# Substitutions in a minibinder for a DUF1937 protein

The target is a DUF1937 domain-containing protein from a marine sediment metagenome.

Target sequence: MKPSIYLASPYSHPDAAVRQGRYEAVFAATRRLMAGGNLVFSPIVYSYQFALLDRPEAWDSGQEFGMGMQFSFRELMLLACRELWIYTLPGWQESMGVSAEKRIAFDTAIPLRYAKPTDAELALLEGPTP

Starting binder sequence: VSEIERRRSPKGYAFAPQYEEDIDTGQLMLAAFMWRRPPDGSPPVKHIDELVPADSPRAAEILERAERLL

Every complex described here is a model, and every binding outcome is a prediction rather than a measurement.

## Mutant 1

Q: What does D24F do in a binder loop?

A: Predicted affinity is far lower. Asp24 only grazes the target's Lys116, and with Phe the binder cannot be placed reliably. Losing a negative charge near that lysine may matter, though so light a contact hardly explains the size of the drop.

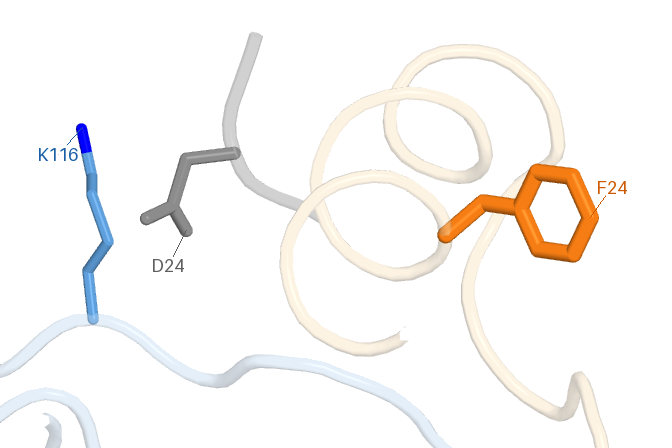
D24F overlaid on the earlier pose near Lys116, with the old side chain gray, the new one orange and target residues blue. Dashes in these pictures mark polar contacts in a single prediction; only those that persist from model to model count as bonds in the text.

## Mutant 2

Q: How does A14L, in the binder's third strand, fare?

A: It ranks about the same. Ala and Leu both rest against the target's Phe106. The binder's Val1 and Ile4 pick up contacts, but the added bulk brings no net gain.

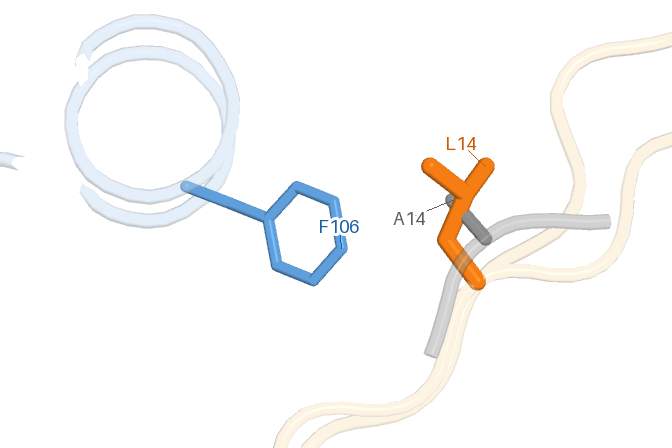
A14L beside the target's Phe106.

## Mutant 3

Q: What follows from W35F in the fourth strand?

A: Computed binding goes up, making this the current lead. Phe keeps Trp's contacts with Arg103 and Phe106 on a target helix. Meanwhile, binder Arg37 gains a salt bridge to target Asp107, and binder Ile4 meets target Pro111. The smaller ring may let the surfaces settle together better.

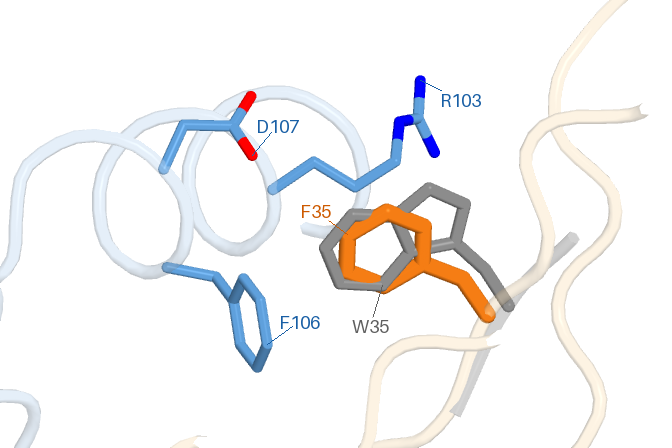
W35F with the target's Arg103, Phe106 and Asp107.

## Mutant 4

Q: What is the effect of L51E in the fifth strand?

A: It is predicted to diminish binding sharply. Leu51 lies against the target's Trp92 and Tyr114, whereas Glu keeps only Tyr114. Binder Asp24 also loses a salt bridge to target Lys116. A carboxylate probably suits this aromatic patch poorly.

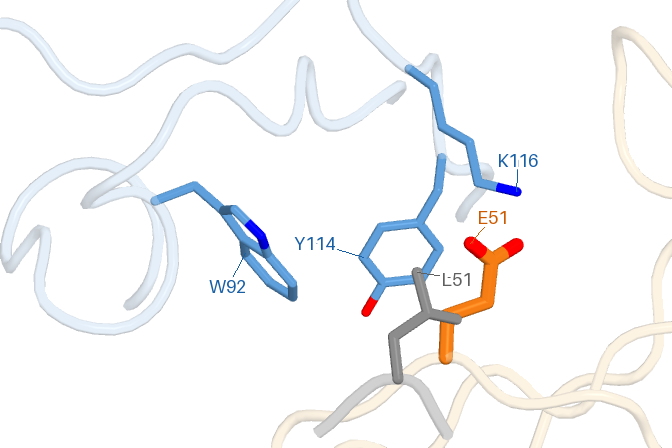
L51E with the target's Trp92, Tyr114 and Lys116.

## Mutant 5

Q: How does E20Q, in the third strand, compare with the current lead?

A: Predicted affinity is essentially unchanged. Glu20 forms a salt bridge with the target's Arg113 and leans on Tyr114. Gln gives up the charge pairing but touches both residues and hydrogen-bonds to the Tyr114 backbone, apparently an even trade.

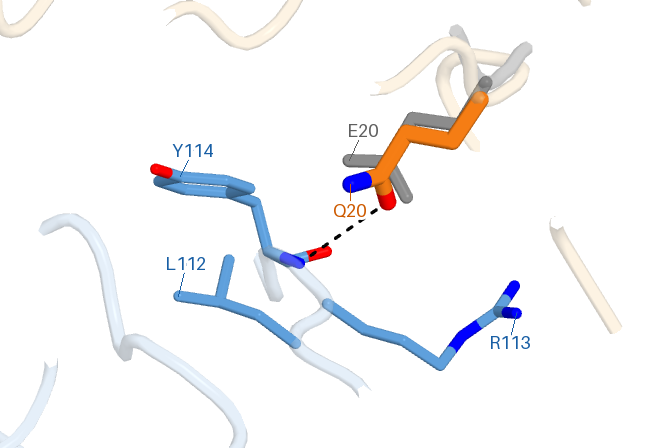
E20Q alongside the target's Leu112, Arg113 and Tyr114.

## Mutant 6

Q: What happens when R37D reverses a charge in a binder loop?

A: The mutant ranks far lower. Arg37 sits near the target's like-charged Arg103 but pairs with Asp107. Asp holds no lasting contact with either, which suggests that the salt bridge outweighs the repulsion.

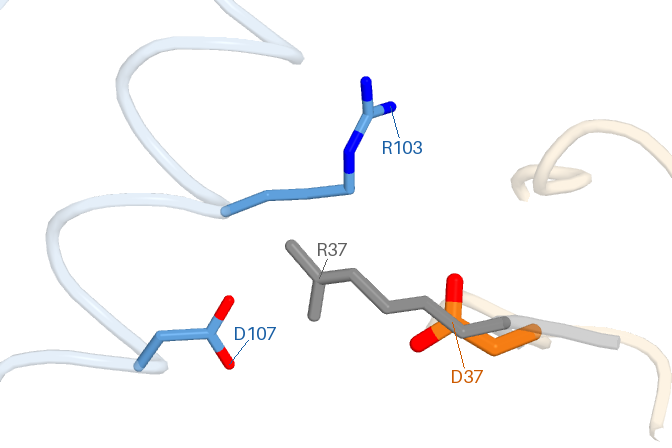
R37D near the target's Arg103 and Asp107.

## Mutant 7

Q: What does A16E do in the third strand?

A: It is computed to be favorable and joins W35F in the current lead. Like Ala, Glu contacts the target's Phe106, and it forms no salt bridge. The benefit may be indirect: binder Arg6 gains a hydrogen bond to the backbone of target Ala105, and binder Asp24 settles against target Lys116.

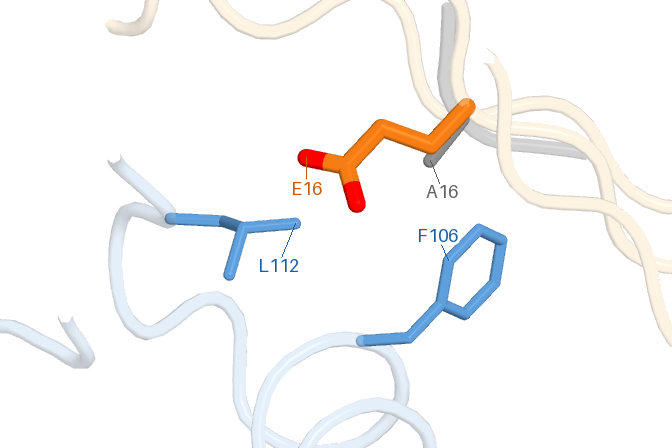
A16E with the target's Phe106 and Leu112.

## Mutant 8

Q: How does R7I/Q18V/F35W, spread over three binder strands, perform?

A: Computed binding goes down. Position 7 only brushes the target's Phe106 as either Arg or Ile. Val18 loses Gln's hydrogen bond to the backbone of target Leu112. Trp35 keeps target Arg103 and Phe106 and adds Asp107. Restoring Trp undoes an earlier favorable substitution, but this mutant cannot apportion the loss.

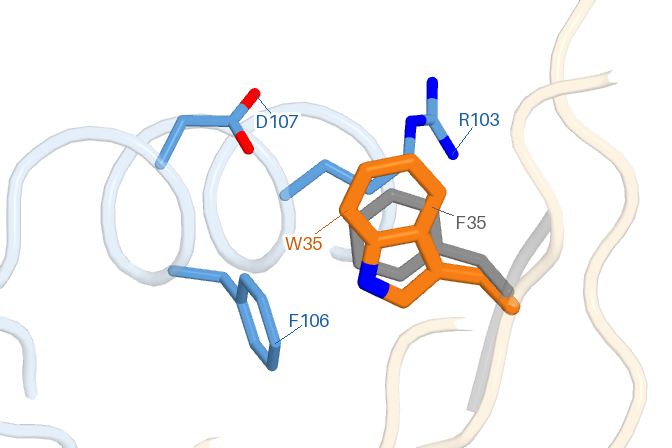
F35W with the target's Arg103, Phe106 and Asp107.

## Mutant 9

Q: What does Q18V do alone?

A: Predicted affinity is lower. Gln18 hydrogen-bonds to the backbone of Leu112 in a target strand. Val's nonpolar side chain cannot make such a bond and only skims Leu112, so in this setting it seems to offer little in exchange.

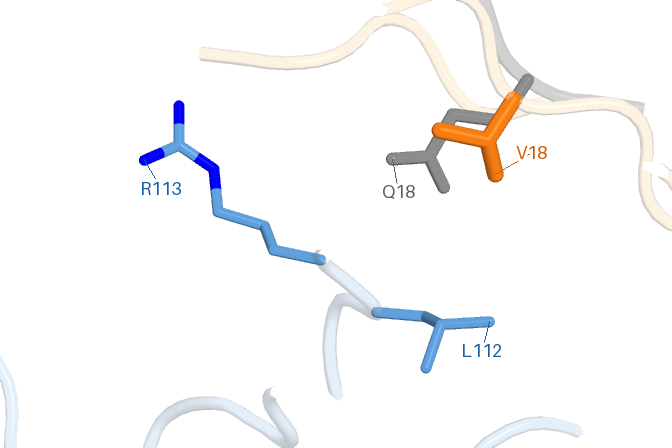
Q18V near the target's Leu112 and Arg113.

## Mutant 10

Q: What comes of Q18V/E20Q/A31G, in the third and fourth strands?

A: The combination is predicted to boost binding and becomes the current lead. Val18 again loses the hydrogen bond, but now nestles against the target's Leu112, as does binder Glu16. Gln20 keeps the contact and backbone hydrogen bond that Glu makes with target Tyr114 in the preceding lead. Gly31 withdraws from Tyr114 while binder Leu51 gains contact with it, and binder Arg6 bonds to the backbone of target Phe106.

Removing Ala31's methyl group may allow a closer fit, but A31G is not tested alone, so the credit belongs to the set.

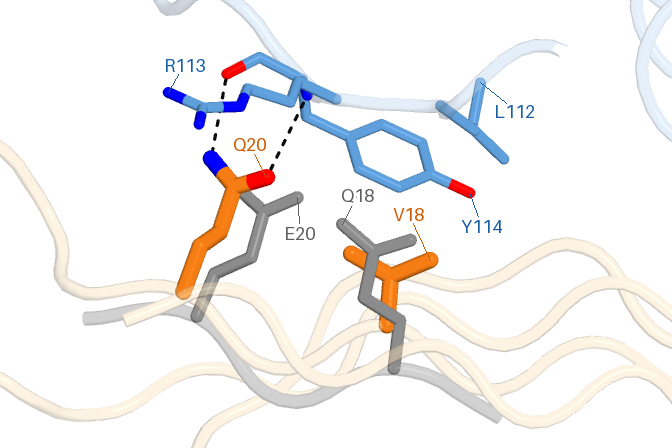
E20Q and Q18V along the target's Leu112, Arg113 and Tyr114.

## Mutant 11

Q: How does I62V, in the binder's helix, affect the prediction?

A: Computed binding holds level. Neither Ile nor Val has a persistent target contact. Binder Arg6 loses its hydrogen bond to the backbone of target Phe106, at no evident cost.

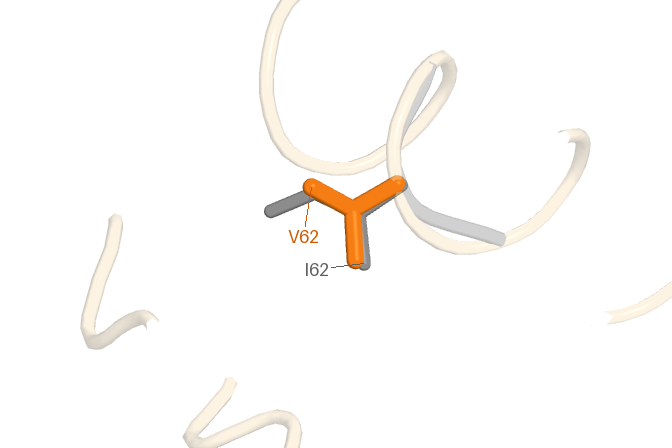
I62V, with no target residue close enough to draw.

## Mutant 12

Q: What is the result of D49S in the fifth strand?

A: It is computed to be strongly unfavorable. Asp49 forms a salt bridge with the target's Lys102 and a hydrogen bond from its own backbone to target Gln93. With Ser, no dependable binding arrangement emerges. Ser retains the backbone groups, so the missing charge is the likelier cause.

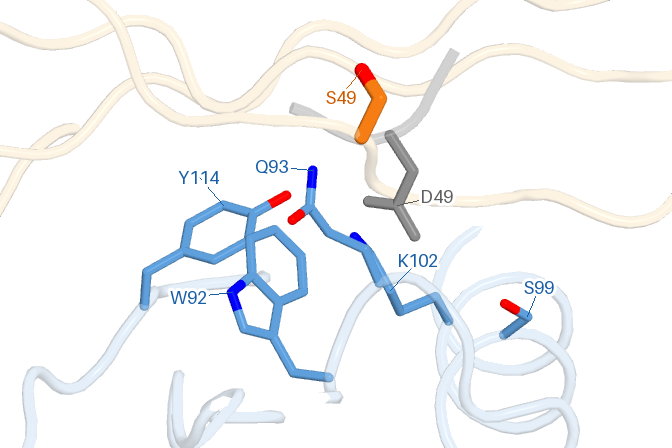
D49S overlaid on the earlier pose, with the target's Trp92, Gln93, Ser99, Lys102 and Tyr114.

## Mutant 13

Q: What does adding a hydroxyl through F33Y do in the fourth strand?

A: The mutant ranks lower. Phe33 lies against the target's Lys102 and Arg103. Tyr keeps Lys102 and hydrogen-bonds to the backbone of target Ser99 and Arg103, but loses the snug fit against Arg103. The new bonds may not repay the cost of burying a polar group.

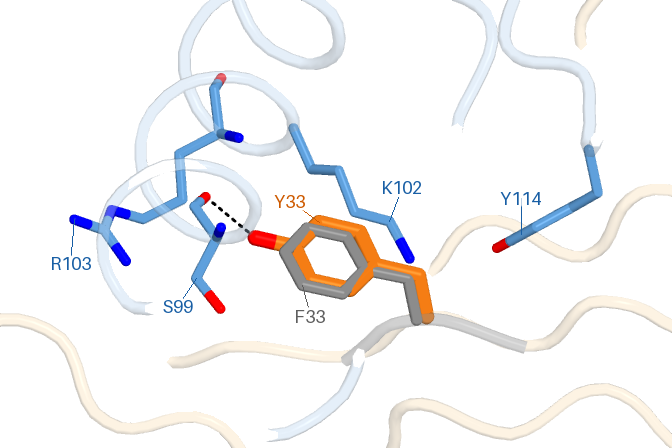
F33Y with the target's Ser99, Lys102, Arg103 and Tyr114.

## Mutant 14

Q: How does Q20A fare in the third strand?

A: Computed binding goes down steeply. Gln20 rests against the target's Tyr114 and bonds to its backbone, while Ala keeps no stable contact. The salt bridge from binder Asp24 to target Lys116 also disappears. Since Glu and Gln perform alike, length and hydrogen bonding seem more important here than charge.

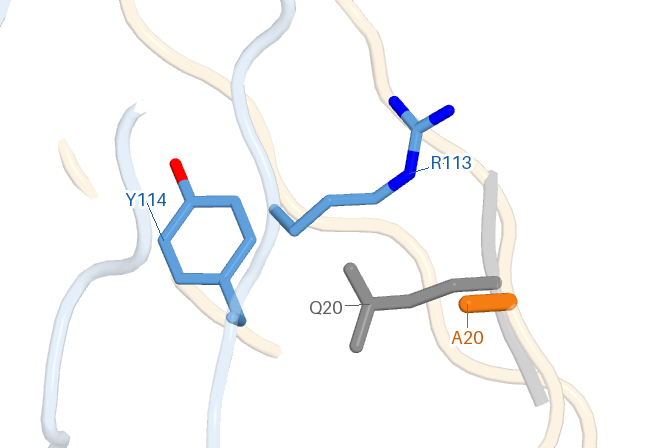
Q20A near the target's Arg113 and Tyr114.

## Mutant 15

Q: What happens with R8S/P44L/E50R, in the second strand, a loop and the fifth strand?

A: Predicted affinity is much lower, and the binder's placement becomes uncertain. In the current lead, Arg8 contacts the target's Phe106 and pairs with Asp107, Pro44 sits against target Arg103, and Glu50 lightly touches target Trp92 and Gln93. Any of the substitutions could contribute.

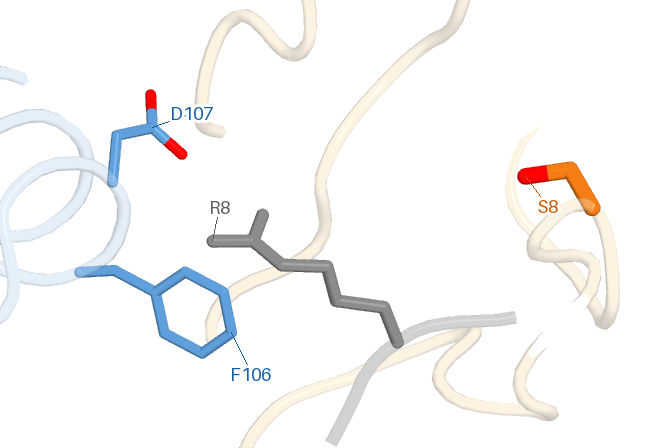
R8S overlaid on the earlier pose, with the target's Phe106 and Asp107.

## Mutant 16

Q: What does E50R do alone?

A: It is predicted to diminish binding severely, again leaving no reliable placement. Glu50's faint contacts with the target's Trp92 and Gln93 do not explain this, though the charge reversal may disturb the binder's neighboring Asp49 and Leu51. Because E50R suffices for a large loss, the separate effects of R8S and P44L remain unknown.

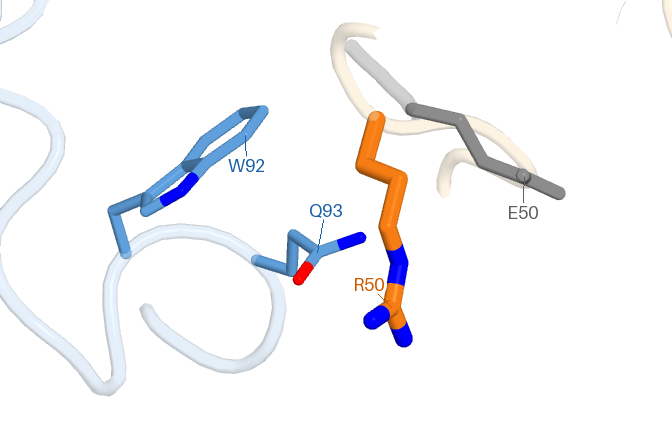
E50R overlaid on the earlier pose, with the target's Trp92 and Gln93.

## The final design

The best design is mutant 10, carrying A16E/Q18V/E20Q/A31G/W35F. It ranks far higher than the start, and its interface is modeled with confidence.

Final binder sequence: VSEIERRRSPKGYAFEPVYQEDIDTGQLMLGAFMFRRPPDGSPPVKHIDELVPADSPRAAEILERAERLL

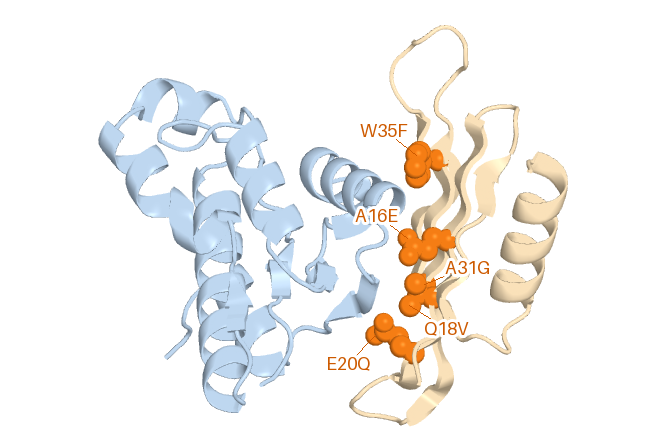
The final complex, with the target pale blue, the binder pale orange and side chains that differ from the start as orange spheres.

## What the predictions favor

Along the target helix bearing Lys102, Arg103 and Phe106, the predictions favor Phe at binder positions 33 and 35, over Tyr and Trp respectively. The binder's Arg6, Arg8, Ala14 and Glu16 also gather around Phe106, with Glu preferred to Ala at 16.

Along the target strand from Leu112 to Tyr114, they favor a long polar side chain, Gln or Glu, at binder position 20, and hydrophobic Leu51 against target Trp92 and Tyr114. Val18 is favored only together with Gln20 and Gly31.

Complementary charges complete the modeled interface: binder Asp49 pairs with target Lys102, binder Arg8 and Arg37 with target Asp107, and binder Asp22 and Asp24 with target Lys116. The predictions argue most strongly against removing the charge at binder position 24 or 49, reversing it at 37 or 50, introducing an acid at 51, or shortening position 20 to Ala.